Biochemist: The target is acireductone dioxygenase: MVWAWYMDDSCEDQRKPHRLQPEQPVTLEQLRALGVHSYTLDADNYETDPALAKIRKENNYTWMDIINIHKDTLPNYEEKLKIFYEEHLHLDDEIRYILEGSGYFDVRGKDERWIRISMQKGDLITLPAGIYHRFTLDENEQDVPELLPVLSGSAVHCSAFG

The starting nanobody, numbered sequentially, is: DVQLVESGGGLVQAGGSLRLSCAASGFTFRHTSMYWGRQAPGKGREWVSGISLDGEGAAYASSVKGRFTISRDNAKNTLYLQMNNLKPEDTALYYCVKPAFGLLGPLPVLRDDDYWGQGTQVTVSS

Folding the sequences together gives this model.
């Protein structure tokens, strides 16, 4: 299950929690109000999981990819970590799904504050088209987080990336 | 080590068809999205088509949409490109491409650090 909070303004290591003091948690209801929906699925059986297949079919998420973020296997690892953490948006709805490890997905709230979403194995979020977001590893799973970026529709909707 | 071996190119008249194949090894093919790219004489590399790891999603450059069909056989570790209604402007060296990273689905961008095969020549005569 995902956990979320408003981020502090610290310039410290992006992999730190960046919780405010006192902490300002963000509820699943507040995430839903932004169009961010969360699910907990069986990551070990993702290839045949009927729950994942249903989410993909109902939202027309036809593209699926797996990324292994590991320093030994990802070329230009440090440069790519910086790219993941740059603020960006997409013209299509997206899915993020943790198959192994953990990490943080940050989204802009309605007041332009960063909300940090802590995700673990089995956690899936949907990101609505046009929401600003970014990704970073956390301090716990620095070697093997897997992401399943699923985009809606045809690659024509993803052409805004080029 | 990643190896990509293209085949199926040749000389064909305009309006004709060819089917390209790419034998892949050295990585888990069924977990990897794949692209076709091409390079015409005196021009830069052009992204042609991409397919999701399970074959459920496919994307095409506007210049080939409706004429080319990308497919894959994960049991045979093989990527395909069916090219119909070929035109002289389709003349190029065609490459099988494994993206080095796929952050956000099918990016219609070819990168220098992607993995590329040797290519197979397609020549379309008018």
């Amino acid at each position: 299950m995902v956990w979320a909070w408003y981020m502090d303004d610290s310039c410290e290591d992006q992999r730190k929690p960046h919780r405010l003091q006192p902490e300002q948690p963000v509820t699943l209801e507040q995430l839903r109000a932004l169009g961010v929906h969360s699910y907990t699925l069986d990551a070990d059986n993702y290839e045949t999981d009927p729950a994942l297949a249903k989410i993909r079919k109902e939202n027309n998420y036809t593209w699926m990819d797996i990324i292994n973020i590991h320093k030994d296997t990802l070329p230009n690892y440090e440069e790519k970590l910086k790219i993941f953490y740059e603020e960006h948006l997409h013209l299509d709805d997206e899915i993020r799904y943790i198959l192994e490890g953990s990490g943080y997905f940050d989204v802009r709230g309605k007041d332009e504050r960063w909300i940090r979403i802590s995700m673990q194995k089995g956690d899936l979020i949907t990101l609505p088209a046009g929401i600003y977001h970014r990704f970073t590893l956390d301090e716990n799973e620095q070697d093997v987080p897997e992401l399943l970026p699923v985009l809606s529709g045809s690659a024509v909707h993803c052409s805004a990336f080029g | 080590d990643v190896q990509l071996v293209e085949s199926g190119g040749g000389l064909v008249q305009a309006g004709g068809s060819l089917r390209l194949s790419c034998a892949a090894s050295g990585f888990t093919f069924r977990h990897t999205s794949m692209y076709w790219g091409r390079q015409a004489p005196g021009k830069g590399r052009e992204w042609v088509s991409g397919i999701s790891l399970d074959g459920e999603g496919a994307a095409y450059a506007s210049s080939v949409k409706g004429r080319f069909t990308i497919s894959r056989d994960n049991a045979k570790n093989t990527l395909y490109l069916q090219m119909n209604n070929l035109k002289p402007e389709d003349t190029a060296l065609y490459y099988c491409v494994k993206p080095a990273f796929g952050l956000l689905g099918p990016l219609p961008v070819l990168r220098d650090d992607d993995y590329w095969g040797q290519g197979t020549q397609v020549t379309v005569s008018s």

Structural biologist: All structures and binding effects here come from evaluating computer-modelled interfaces, not from measurement.

Biochemist: Where does the nanobody variant with S52K and G102Y stand relative to the start?

Structural biologist: Behind it in predicted binding. Neither design is placed reliably on the target, so contacts can't explain the loss.

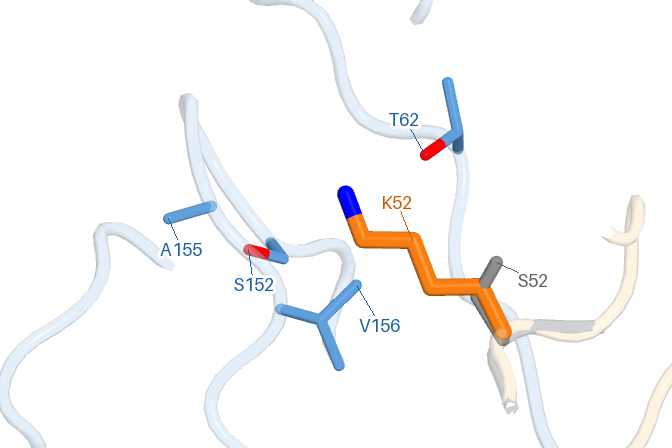
S52K near target T62 and V156, with the old binder overlaid on the new pose, the old side chain gray, the new orange and target residues blue. These views use one predicted model apiece and draw its polar contacts as dashes; some don't hold up in repeat predictions, and the text doesn't count them.

Biochemist: What's the likely effect of L53D?

Structural biologist: Likely a loss in binding. A hydrophobic CDR2 side chain becomes an acid, but there is still no trustworthy pose to interpret.

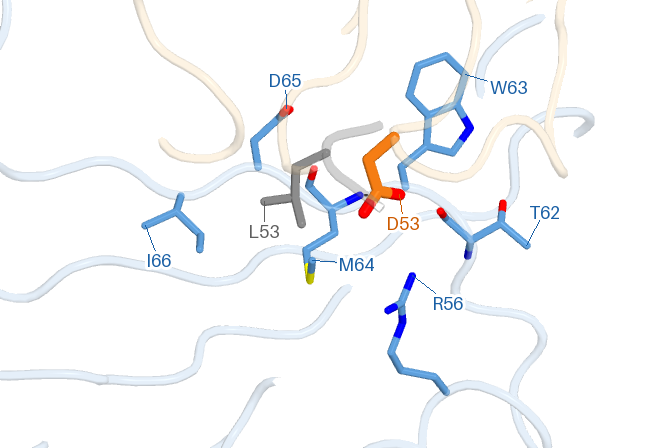
L53D with target M64, D65 and I66.

Biochemist: What happens with G57F and G105M?

Structural biologist: Predicted binding deteriorates. Flexible glycines in CDR2 and CDR3 gain bulky side chains, and the placement remains uncertain. The starting design stays.

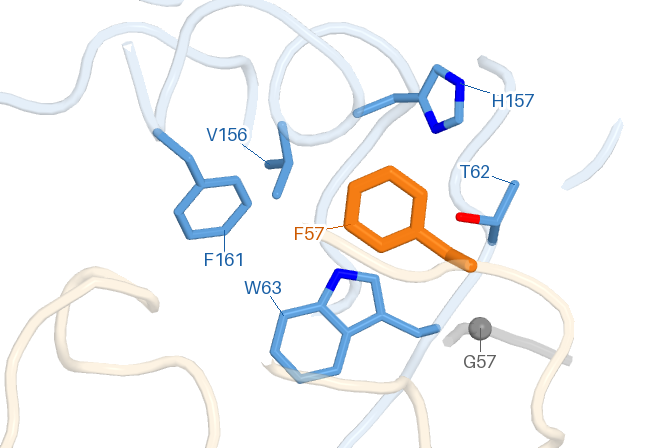
G57F with target T62, W63 and F161.

Biochemist: How would you classify the effect of G102P?

Structural biologist: Increased binding, as modelled. A credible pose emerges, with this CDR3 proline resting against target D65. Proline restricts the backbone, so it may hold the loop in a useful shape. This becomes the best design so far.

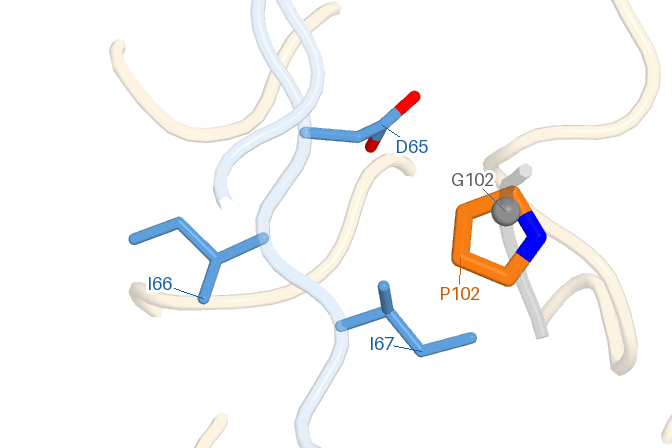
G102P with target D65, I66 and I67.

Biochemist: Does adding S52D improve recognition of the target?

Structural biologist: No, predicted recognition worsens. Binder S52 lies against target W63, and with aspartate the pose becomes uncertain. A charge may be hard to accommodate beside that aromatic ring.

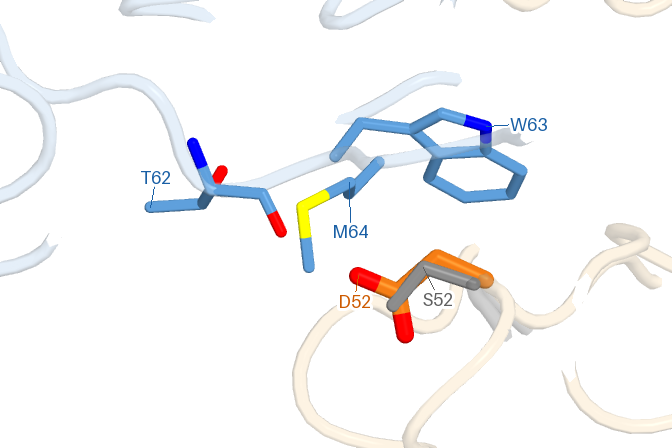
S52D with target T62, W63 and M64.

Biochemist: Hypothetically, would S33R with L104H make binding worse or better?

Structural biologist: Far worse, by prediction, with no dependable pose. In CDR1, S33 touches target W63 and hydrogen-bonds to target D65, while CDR3's L104 only grazes target H90. Arginine may not fit the serine's space, though either swap could be responsible.

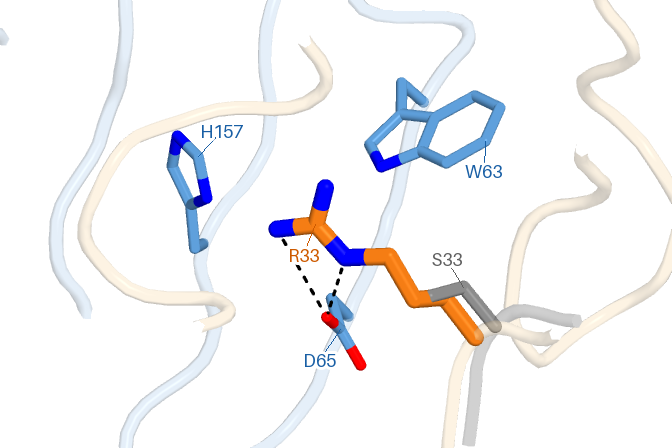
S33R with target W63, D65 and H157.

Biochemist: Where does the G50L, L103F and L104R variant stand against the best design so far?

Structural biologist: Far behind in predicted binding. The original residues just brush target W63, F84 and H90, respectively. All three grow and one gains a charge, but without a reliable new pose the cause is unclear.

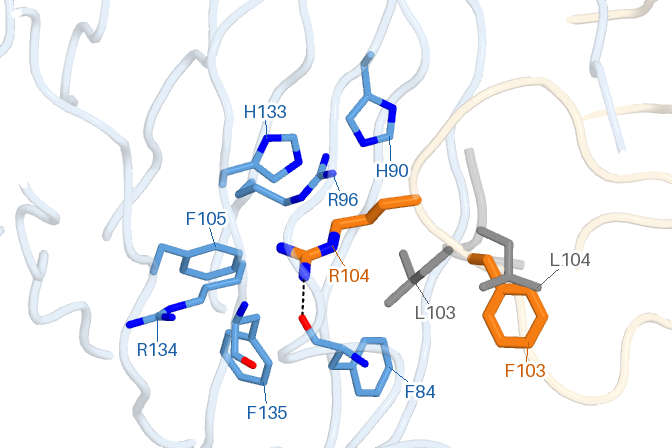
L104R and L103F with target F84, H90 and R96.

Biochemist: What's the likely effect of R30Y, Y35W and S52V?

Structural biologist: Likely a large loss, and the model no longer settles on a pose. Tyrosine can't keep binder R30's salt bridge to target E47. Binder Y35 skims target W63 and S52 sits against it, so enlarging both may also crowd that ring.

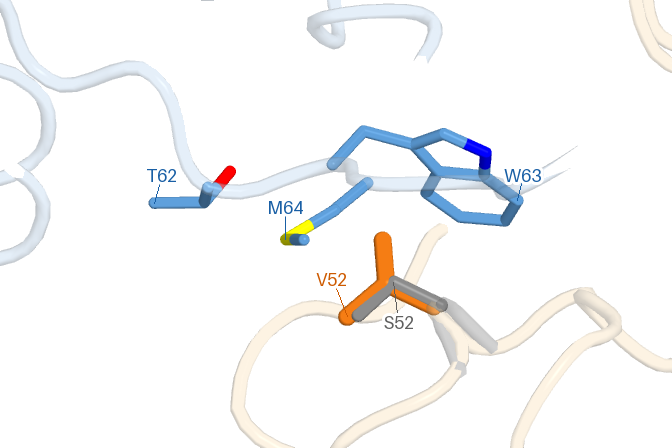
S52V overlaid on the earlier design's pose, with target T62, W63 and M64.

Biochemist: What happens when the binder carries P108I and Y115W?

Structural biologist: Binding is expected to deteriorate. In CDR3, P108 leans on target F161, and Y115 lightly touches target P75. The variant's placement is uncertain; losing proline's rigidity might contribute.

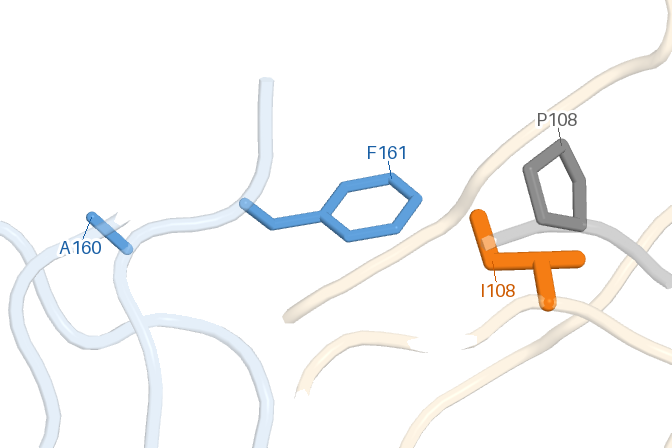
P108I with target A160 and F161.

Biochemist: Is binding increased, decreased or unchanged with D54Y and P106L?

Structural biologist: Decreased, in the prediction, with no clear pose. Binder D54 forms a salt bridge with target R56, whereas P106 has no consistent partner. Losing the charge pair is a plausible cause, but the swaps aren't separated.

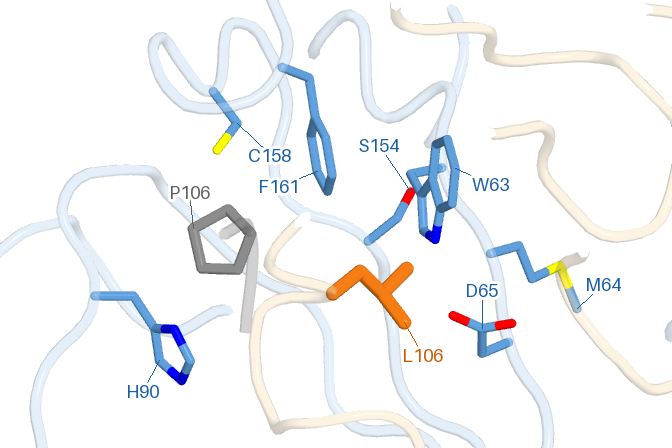
P106L overlaid on the earlier design's pose, with target W63, H90 and F161.

Biochemist: Does P102L improve recognition?

Structural biologist: No, modelled recognition worsens. Proline sits against target D65, and with leucine the pose is unreliable again. That suggests the ring's shape or stiffness matters more than simply having a hydrophobic side chain.

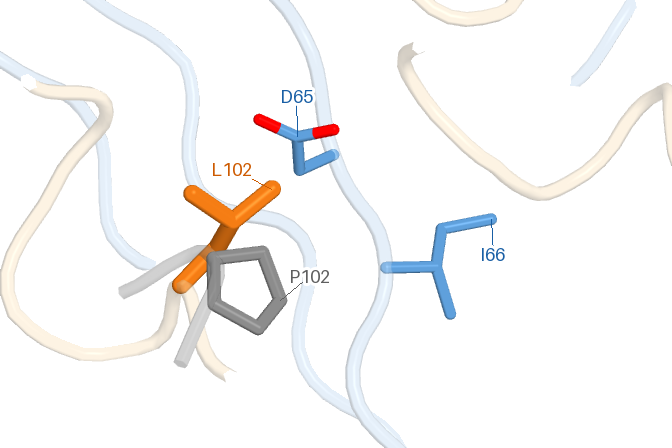
P102L with target D65 and I66.

Biochemist: Would S33F with L53I make binding worse or better?

Structural biologist: Far worse in the model, which can't place this variant reliably. Phenylalanine removes binder S33's hydroxyl beside target D65. Binder L53 lies along target M64, D65 and I66, with a backbone hydrogen bond to M64. Isoleucine branches nearer the backbone and might disturb that fit.

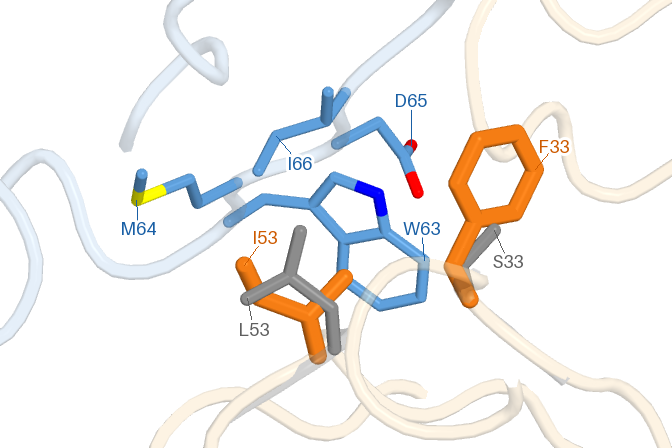
L53I and S33F overlaid on the earlier design's pose, with target W63 through I66.

Biochemist: Where does A100W stand against the best design so far?

Structural biologist: About level in predicted binding. In CDR3, alanine barely reaches target K80, while tryptophan packs against it. The pose shifts, and binder H31 gains a backbone hydrogen bond to target I66. The added contacts bring no clear benefit, so the swap isn't kept.

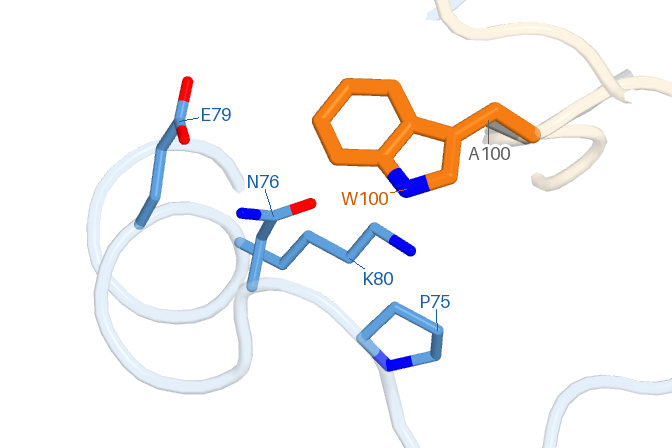
A100W with target P75, N76, E79 and K80.

Biochemist: What's the likely effect of S52Y?

Structural biologist: A large predicted loss, leaving no convincing pose. Together with the aspartate result, this suggests that the spot against target W63 suits a small, neutral side chain.

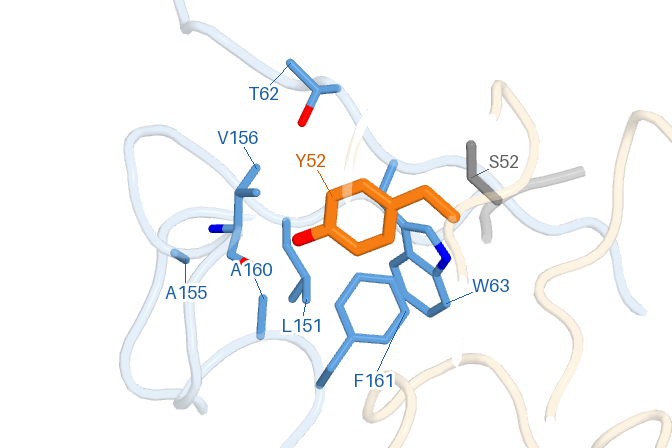
S52Y with target T62, W63 and V156.

Biochemist: What happens with S33P, Y35D and F101Y?

Structural biologist: Computed binding deteriorates, and the pose becomes doubtful. Proline removes the serine hydroxyl near target D65, aspartate replaces a ring grazing target W63, and CDR3's F101, which contacts target K80, gains a hydroxyl. Their effects can't be disentangled.

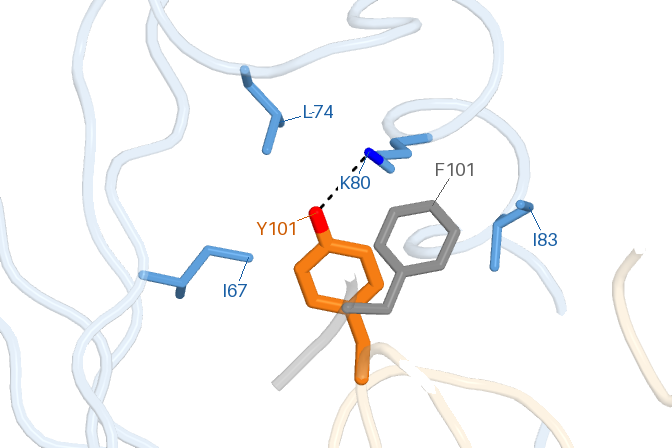
F101Y with target I67, L74, K80 and I83.

Biochemist: How would you classify H31R, E56I and A100S together?

Structural biologist: Greatly increased predicted binding. Binder H31 hydrogen-bonds to target Y46 and touches target I66; arginine keeps the I66 contact and forms a salt bridge to target E146. Binder E56 hardly meets target R56 and T62, whereas isoleucine nestles against T62. Serine at 100 turns a glancing contact with target K80 into a hydrogen bond and also meets target P75.

Any of these could contribute, and all three carry forward, although binder R111 now sits near the like-charged target K80.

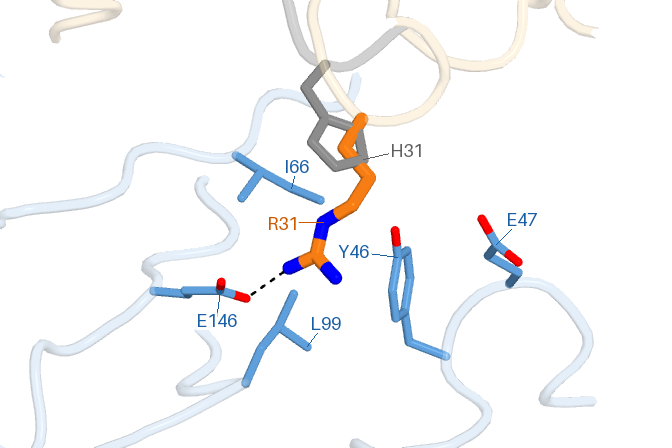
H31R with target Y46, I66 and E146.

Biochemist: Do R30K, G57E and Y115F improve recognition?

Structural biologist: No, predicted recognition worsens sharply. Binder R30's salt bridge to target E47 fades to a slight touch with lysine. Binder G57 shares a backbone hydrogen bond with target T62; glutamate instead rests against target T62 and W63, and binder I56 loses its T62 contact. Binder F115 sits more snugly on target P75 than tyrosine does, apparently without making up for those losses.

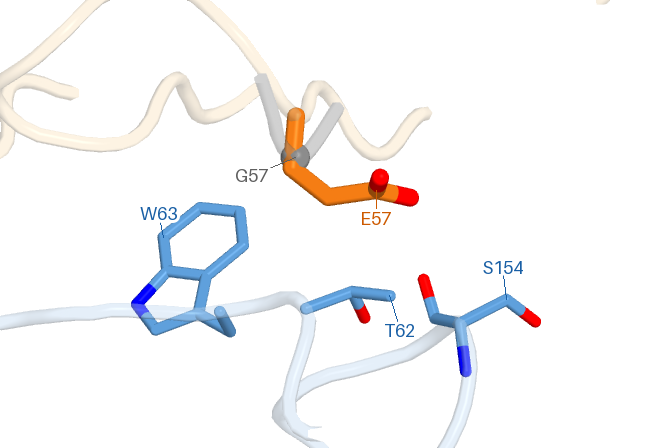
G57E with target T62, W63 and S154.

Biochemist: Would A58D with L103F make binding worse or better?

Structural biologist: Better, by prediction, and both are kept. CDR2 position 58 only brushes target W63 before and after. Binder L103 has no steady partner in the best design so far, while phenylalanine packs against target F84. That aromatic contact is a plausible explanation, though no variant isolates it.

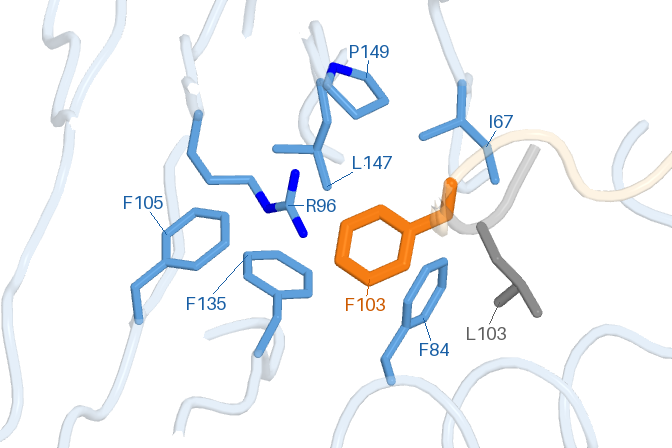
L103F with target I67, F84 and F135.

Biochemist: Which design is best overall?

Structural biologist: The one carrying H31R, E56I, A58D, A100S, G102P and L103F. Its predicted binding is far better than the start's, with moderate confidence in the interface. Its sequence is: DVQLVESGGGLVQAGGSLRLSCAASGFTFRRTSMYWGRQAPGKGREWVSGISLDGIGDAYASSVKGRFTISRDNAKNTLYLQMNNLKPEDTALYYCVKPSFPFLGPLPVLRDDDYWGQGTQVTVSS

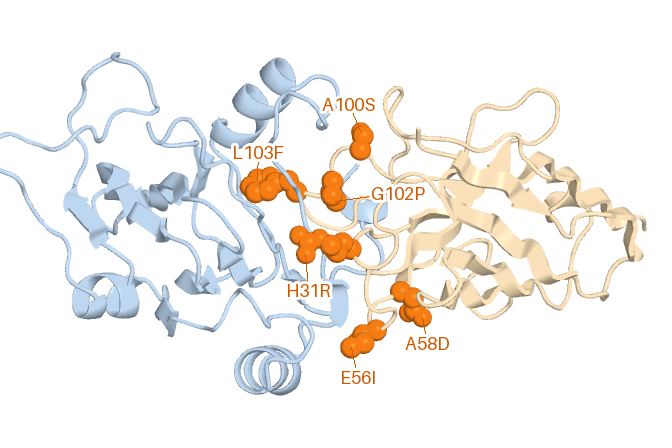
The final complex, with the target pale blue, the binder pale orange and side chains that differ from the start as orange spheres.

Biochemist: What does this target want from a binder?

Structural biologist: Along target T62 to I67, the predictions favor a close fit: small, neutral serines at binder positions 33 and 52, hydrophobic side chains at 53 and 56, and proline at 102. Binder L53 and G57 supply backbone hydrogen bonds to the target's strand.

Against the target helix bearing K80 and F84, they favor phenylalanines at binder 101 and 103 and a small hydrogen-bonding residue at 100. Complementary charges complete the interface, with binder R30, R31, D54 and D113 pairing with target E47, E146, R56 and K80, respectively.

They argue most directly against bulk or charge at binder 52 and against replacing P102. Variants that replace binder S33 or G57, or break the R30 or D54 salt bridges, also fare worse, though that evidence comes from combined swaps.